# Designing a minibinder for a DUF4279 protein

The binder covers two neighbouring surfaces of the DUF4279 domain-containing protein from Rossellomorea aquimaris: a face of strands that mixes charged and nonpolar side chains, and a long loop offering arginines, hydrophobic residues and exposed backbone. Helix 1 of the binder meets the loop, while helix 2 spans both surfaces. All structures and shifts in binding described here are computed, not measured.

Target sequence: MNTEINVEFCIYGDELNPDEITRLLELQPSLSYRKDDFIRDNGLMKRLEGCWEINTGYAPSVDINDALSKMKEILDEKTEKILQIKRTNTFDCKMTIVIKIYNNNVPGMYFSPSTLSFIVNDLEAEMDICTYVM

Starting binder: MDEEEVVAFLADLIQILAESPSREEILDSFHELKKNFRFDPDDFLNLLDEAHRRYLPRDDAASFLAVLRVMRSALAGHPEERREVDELIRRYER

Modelled complex:
Amino acid sequence: MNTEINVEFCIYGDELNPDEITRLLELQPSLSYRKDDFIRDNGLMKRLEGCWEINTGYAPSVDINDALSKMKEILDEKTEKILQIKRTNTFDCKMTIVIKIYNNNVPGMYFSPSTLSFIVNDLEAEMDICTYVM
Amino acid sequence: MDEEEVVAFLADLIQILAESPSREEILDSFHELKKNFRFDPDDFLNLLDEAHRRYLPRDDAASFLAVLRVMRSALAGHPEERREVDELIRRYER
């Protein structure tokens, strides 16, 4: 098994309507739900917020920038609209880099100023890195 | 996060551990639960320990240890929180 990286961009909010986000951005989400949807079919935990998420899916990589570049291509022309949606509704945005580490193959994690500016300034997003040692 | 939400989270994670065929499936499911809280490790770990002591019986220590080990693997960037989880693991291994 090779180390895999997935990058998730999420918009969160209590009253988030995923169909409206899809319509406004003209972009199909990878995952969406409303506040109070159950997380698991037979579970007890409910979603604490609504969410609209697009992600790159897990792909073999040893460089986080492979997935980040793909996410930037998806979102680049949408950033102004995303900011309007975020600010008008008091939603939050988060970019999460998810890493499944196999065979101790830790990927490169370099953040250029342009990458950081895209996440923090263009999207006004929090950034998180989730690492899972497989 | 309130105590009922912590108890629901713990119950769901115990169920994931019981039903999932692989470590990868466990971690994928854990990732989705973790995202729900937009994870604050310090607050979460304190509430988890309290919820376990108050709402779930200690005689299910094996399930709770499995939960703690999954959480530990997700705390690589949070060394103080990871140390707290390690202490809980040691407590329940006895």

Each trial alters the parent sequence, the best binder so far, and changes carry forward only where stated.

## Helix 2 and its neighbours

Trial 1. What does Q15I+H31S+R38M do? Binder Gln15 grazes the target loop, His31 hydrogen-bonds to target Glu8 and Tyr132, and Arg38 forms salt bridges with target Glu49, Asp92 and Glu126.

Prediction: The variant ranks far worse and cannot be placed reliably on the target. Lost polar contacts are a plausible cause, but no single change can be blamed.

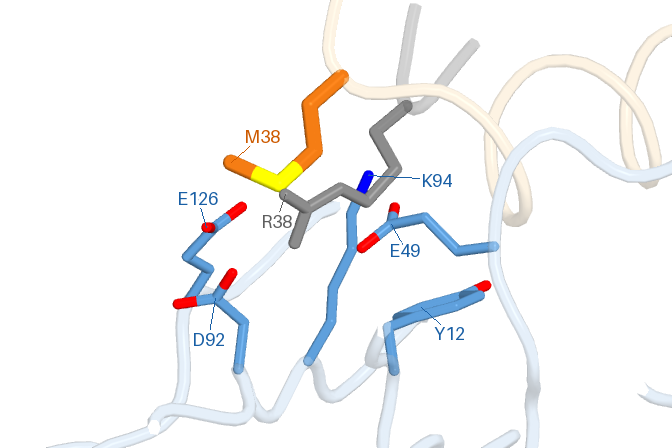
R38M overlaid on the parent's pose near target Tyr12, Glu49, Asp92 and Glu126, with the old side chain gray, the new one orange and target residues blue. In every panel, a dashed line is a polar contact in that particular model; the text follows the consensus of the predictions, so the two can differ.

Trial 2. How does R53Q fare? Binder Arg53, on helix 3, has no lasting contact with the target.

Prediction: It ranks about the same. Glutamine also stays clear of the target, which probably explains the tolerance, although binder Arg38 loses touch with target Tyr12.

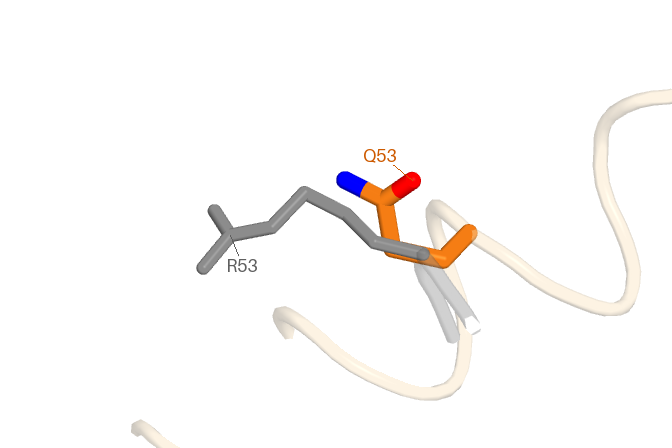
R53Q, with no target residue near enough to show.

Trial 3. What follows from Q15Y+E32R+L33V? Binder Gln15 skims the loop, Glu32 pairs with target Arg47 while lying near target Glu8, and binder Leu33 rests against target Ile39 and Met45.

Prediction: This design comes out far behind, with no dependable binding pose. Arginine might repel target Arg47, valine might leave a gap, or tyrosine might crowd the loop.

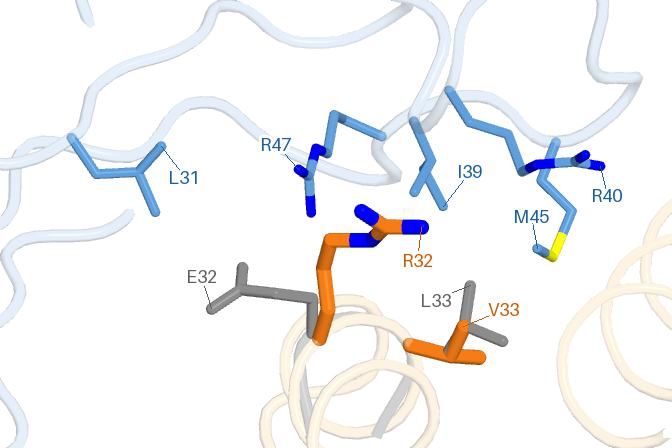
E32R+L33V near target Ile39, Arg40, Met45 and Arg47.

Trial 4. What happens with A74V? Binder Ala74, on helix 4, sits against target Tyr132.

Prediction: The ranking is essentially unchanged. Valine touches the same tyrosine, so the site appears to accept extra bulk without rewarding it.

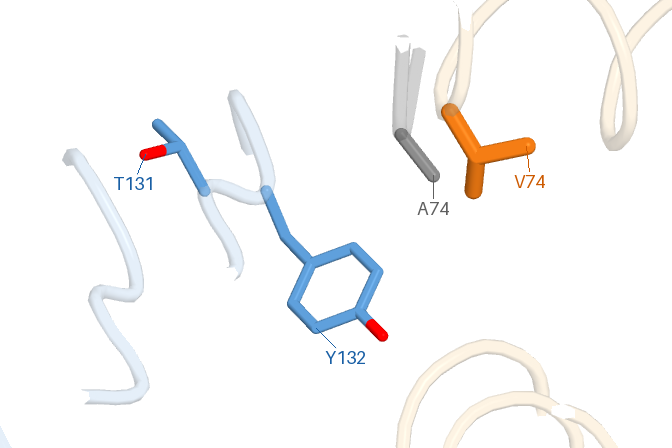
A74V beside target Thr131 and Tyr132.

## Side chains along helices 1 and 2

Trial 5. How does E24D+S29D+N36Q compare? Binder Glu24 pairs with target Lys100, and binder Ser29 brushes target Arg40. Binder Asn36 lies against the loop, hydrogen-bonding to the backbone of target Lys46 and Leu48.

Prediction: It ranks better and becomes the parent sequence. Binder Asp24 keeps its salt bridge and adds a hydrogen bond to target Tyr102, while Asp29 gains a salt bridge to target Arg40. Binder Gln36 loses the bond to target Lys46 but reaches target Met45. The new polar pairings may explain the gain, though the changes are not tested separately.

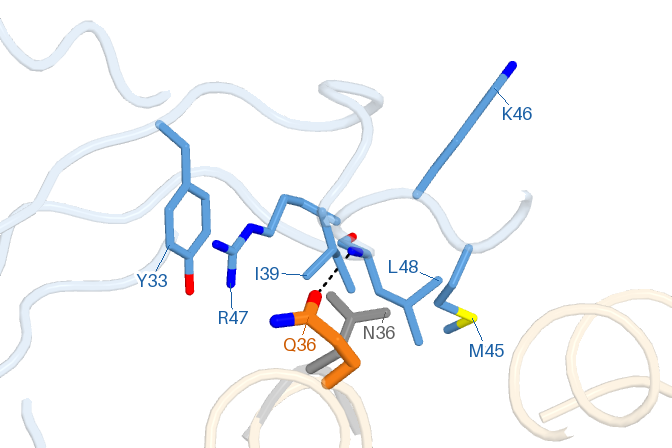
N36Q among target Ile39, Met45, Lys46, Arg47 and Leu48.

Trial 6. What is the effect of I16E+D28E+K35L? Binder Ile16 leans on target Arg40, Asp28 pairs with target Lys100, and Lys35 bridges target Glu8 and Glu53.

Prediction: A much weaker binder is expected, and no reliable pose emerges. Leucine cannot pair with the target's glutamates, which may matter, but the other changes could contribute too.

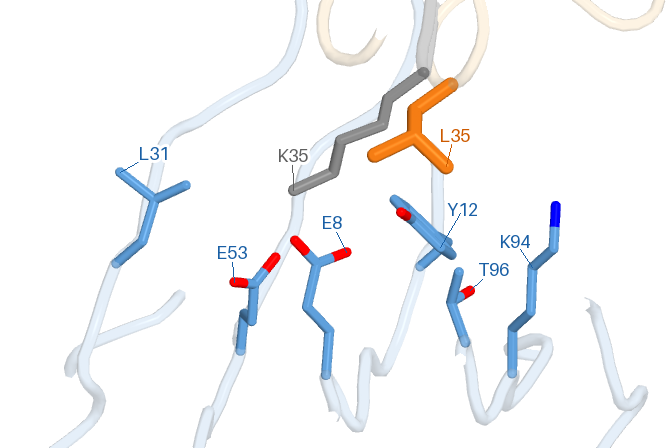
K35L overlaid on the parent's pose near target Glu8, Tyr12 and Glu53.

Trial 7. Where does M1S+Q15A+Q36V land? Binder Met1 grazes target Met45 and Leu48. In this parent, binder Gln15 hydrogen-bonds to target Arg40 and the Asn42 backbone, and binder Gln36 to the backbone of target Leu48.

Prediction: It comes out far behind. Binder Ser1 makes no lasting contact, Ala15 only brushes target Arg40, and Val36 keeps its packing without the backbone bond. The loss of hydrogen bonds to the loop is a likely cause.

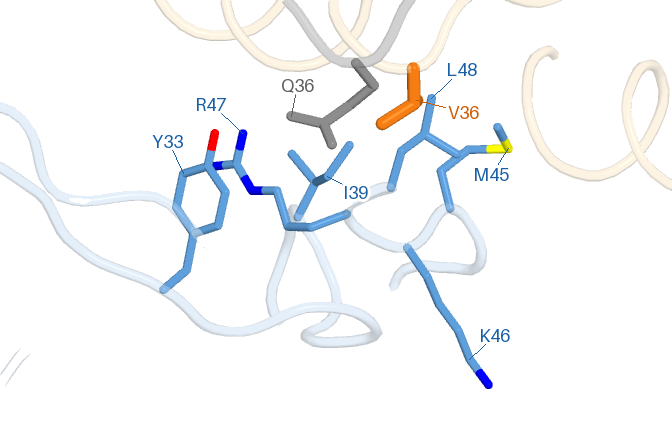
Q36V among target Ile39, Met45, Arg47 and Leu48.

Trial 8. What about M1I+A11S+I16Q? Binder Met1 skims the loop, Ala11 rests on target Leu44, and Ile16 lies against target Arg40.

Prediction: The combination ranks far worse. Binder Ile1 has no stable contact, and Ser11 scarcely reaches target Leu44. Binder Gln16 gains a hydrogen bond to target Arg40, but its neighbour Gln15 loses its bonds to the loop. Polar replacements may suit these packing sites poorly.

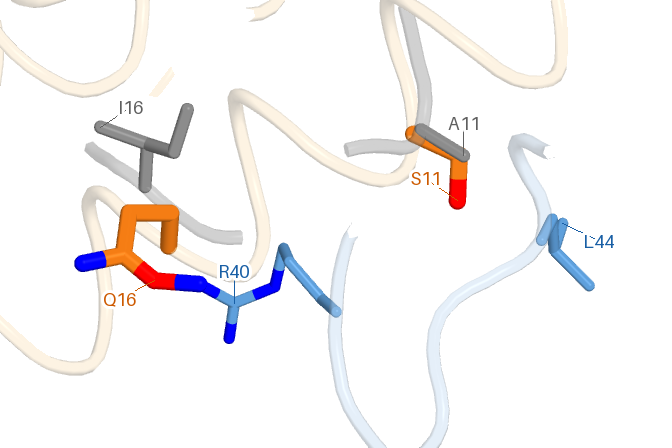
A11S+I16Q beside target Arg40 and Leu44.

## The strand face and the Arg40 loop

Trial 9. What does H31K do? Binder His31 hydrogen-bonds to target Glu8 and Tyr132 and nestles against target Val98, Cys130 and Tyr132.

Prediction: It ranks worse. Lysine forms a salt bridge with target Glu8 and still touches Val98, but loses the target's Cys130 and Tyr132. A charge pair apparently cannot replace a ring that both packs and hydrogen-bonds.

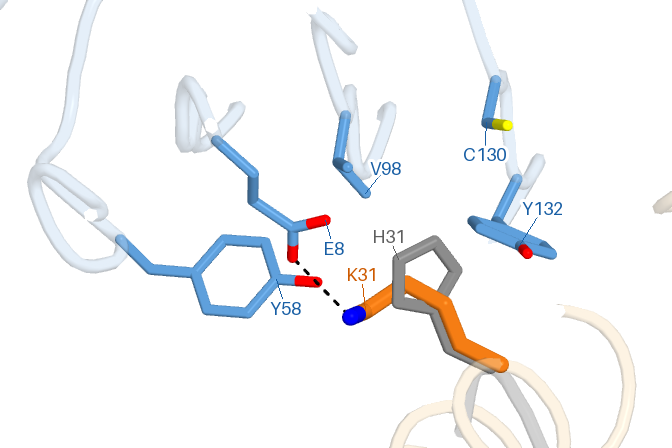
H31K near target Glu8, Val98, Cys130 and Tyr132.

Trial 10. How does D12V fare? Binder Asp12 fits against target Arg40, Gly43, Leu44 and Met45, hydrogen-bonding to the backbone of the latter two.

Prediction: The variant is expected to be a weaker binder. Valine touches only target Met45, and nearby hydrogen bonds rearrange. Its side chain cannot accept bonds from backbone amides, which probably loosens the hold on the loop.

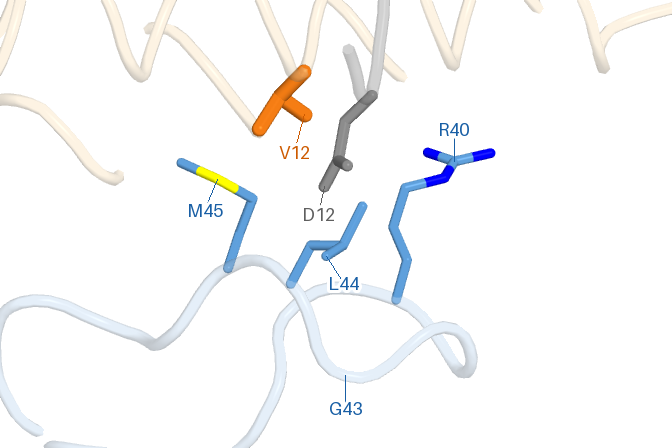
D12V beside target Arg40, Gly43, Leu44 and Met45.

Trial 11. What happens with H31A? It replaces the binder ring that contacts target Glu8, Val98, Cys130 and Tyr132 with a methyl group.

Prediction: This design ranks far worse. Alanine has no lasting target contact, and the binder adopts a different pose. Together with H31K, this suggests that histidine helps seat helix 2 on the strands.

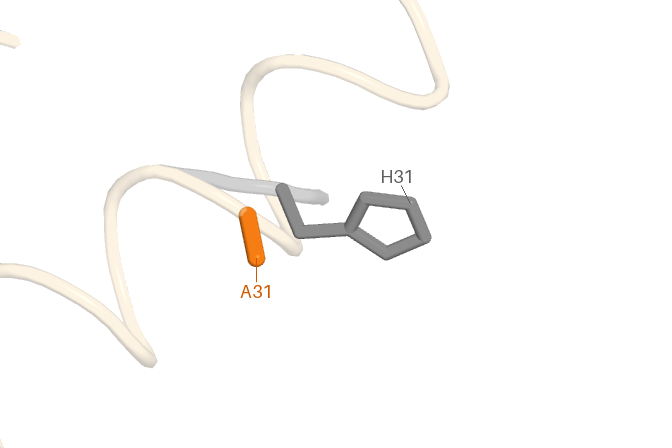
H31A, with the parent overlaid on the new pose and no target residue near enough to show.

Trial 12. Where does Q15M land? Binder Gln15 hydrogen-bonds to target Arg40 and the backbone of target Asn42.

Prediction: It comes out behind. Methionine only grazes those residues, and contacts shift around target Val133 and Met134. The likely missing ingredient is glutamine's amide, which can both donate and accept hydrogen bonds.

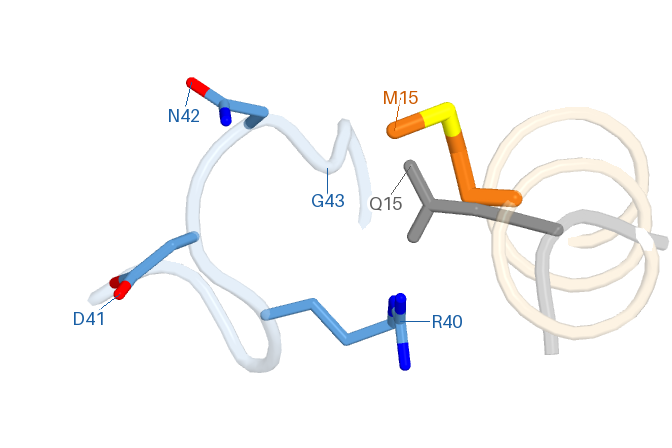
Q15M beside target Arg40, Asp41, Asn42 and Gly43.

Trial 13. What does I16Q do alone? Binder Ile16 offers a nonpolar surface to target Arg40.

Prediction: A much weaker binder is expected. Glutamine still touches that arginine and adds a hydrogen bond, but binder Ala8 loses target Leu44 and Met45, and binder Asp12 loses target Arg40. Isoleucine may help position helix 1, and its replacement could be enough to explain trial 8.

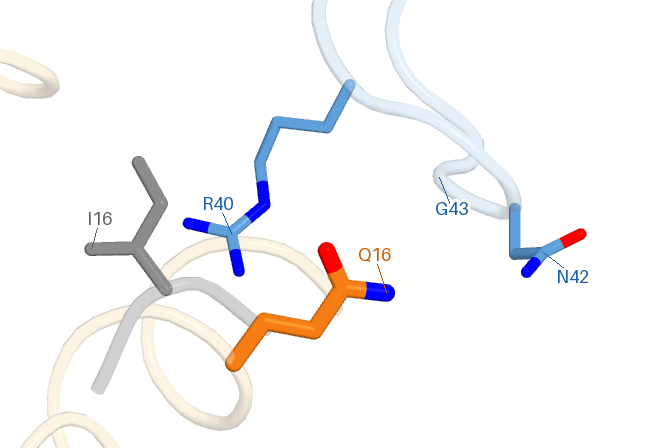
I16Q, with the parent overlaid on the new pose, near target Arg40, Asn42 and Gly43.

## The end of helix 2 and the outer helices

Trial 14. How does E32Y+K35E+Q36S compare? Binder Glu32 pairs with target Arg47, Lys35 with target Glu8 and Glu53, and Gln36 bonds to the backbone of target Leu48.

Prediction: The variant comes out far behind and has no trustworthy pose. Placing glutamate beside the target's acids probably causes repulsion, while the other changes may also remove useful contacts.

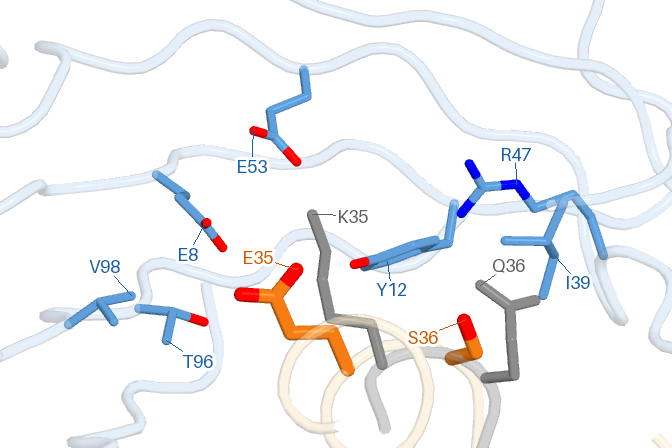
K35E+Q36S overlaid on the parent's pose near target Glu8, Ile39, Arg47 and Glu53.

Trial 15. What follows from P57A? Binder Pro57, on helix 3, makes no persistent target contact.

Prediction: It comes out ahead and becomes the parent sequence. Alanine makes no lasting contact either. Elsewhere, binder Ser73 gains a backbone hydrogen bond with target Val133, Phe37 meets target Leu48, and Ala74 meets target Tyr132, while binder Asp24 and Gln36 lose some packing. Removing a proline may let the helix settle and shift its neighbours.

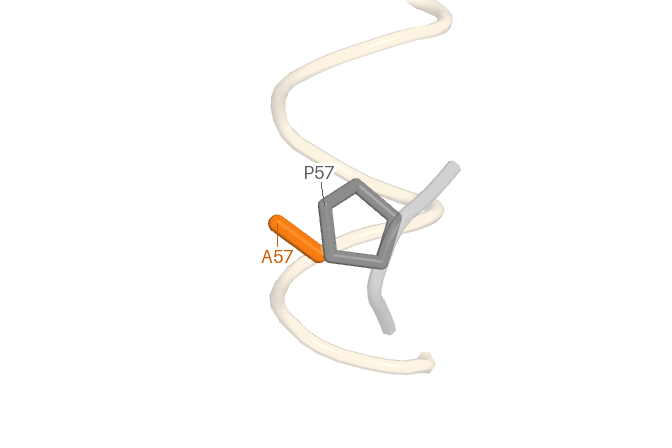
P57A, with no target residue near enough to show.

Trial 16. What is the effect of R90A? Binder Arg90, on helix 5, makes no persistent target contact.

Prediction: It ranks worse. Alanine also stays off the target, yet binder Ala11 loses target Leu44, and binder Gln15 loses a bond to the backbone of target Asp41. The contacts do not explain how this distant change acts.

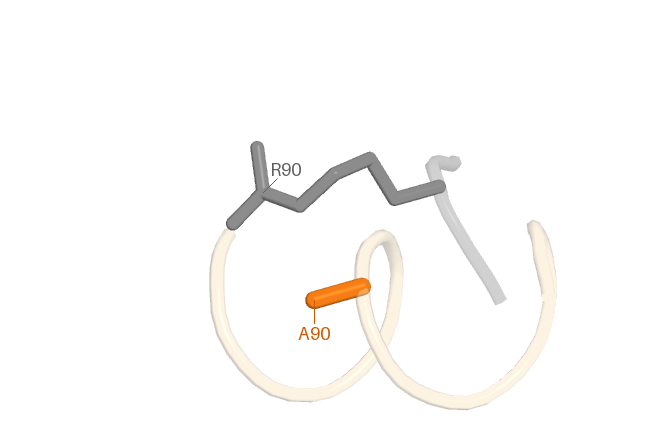
R90A, with no target residue near enough to show.

## What the target wants

The best design carries E24D+S29D+N36Q+P57A. It ranks far better than the start, and its interface is predicted with confidence.

Final binder: MDEEEVVAFLADLIQILAESPSRDEILDDFHELKKQFRFDPDDFLNLLDEAHRRYLARDDAASFLAVLRVMRSALAGHPEERREVDELIRRYER

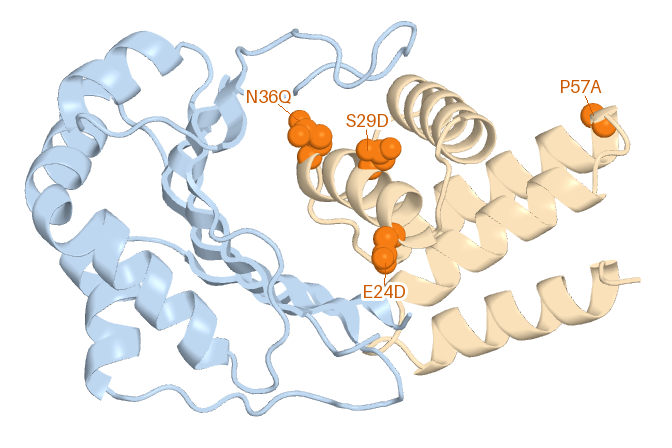
The final complex, with the target pale blue, the binder pale orange and side chains that differ from the start as orange spheres.

Along the target loop, the predictions favor backbone hydrogen bonds from binder Asp12, Gln15 and Gln36, supported by nonpolar Ala8, Ala11, Leu33 and Phe37. Around target Arg40, they favor binder Ile16 for packing, with acidic Glu19 and Asp29 supplying salt bridges.

On the strands, they favor binder His31 against target Glu8 and Tyr132. The best design also matches charges, with binder Asp24 and Asp28 facing target Lys100 and binder Lys35 facing target Glu8 and Glu53, although these positions are only varied in combination. Away from the interface, binder Ala57 is preferred to proline and Arg90 to alanine.

The predictions argue against replacing the binder's His31 ring with lysine or alanine, making its Asp12 or Gln15 nonpolar, or making its Ile16 polar. Less directly, they also discourage reversing the charge of binder Glu32 or Lys35.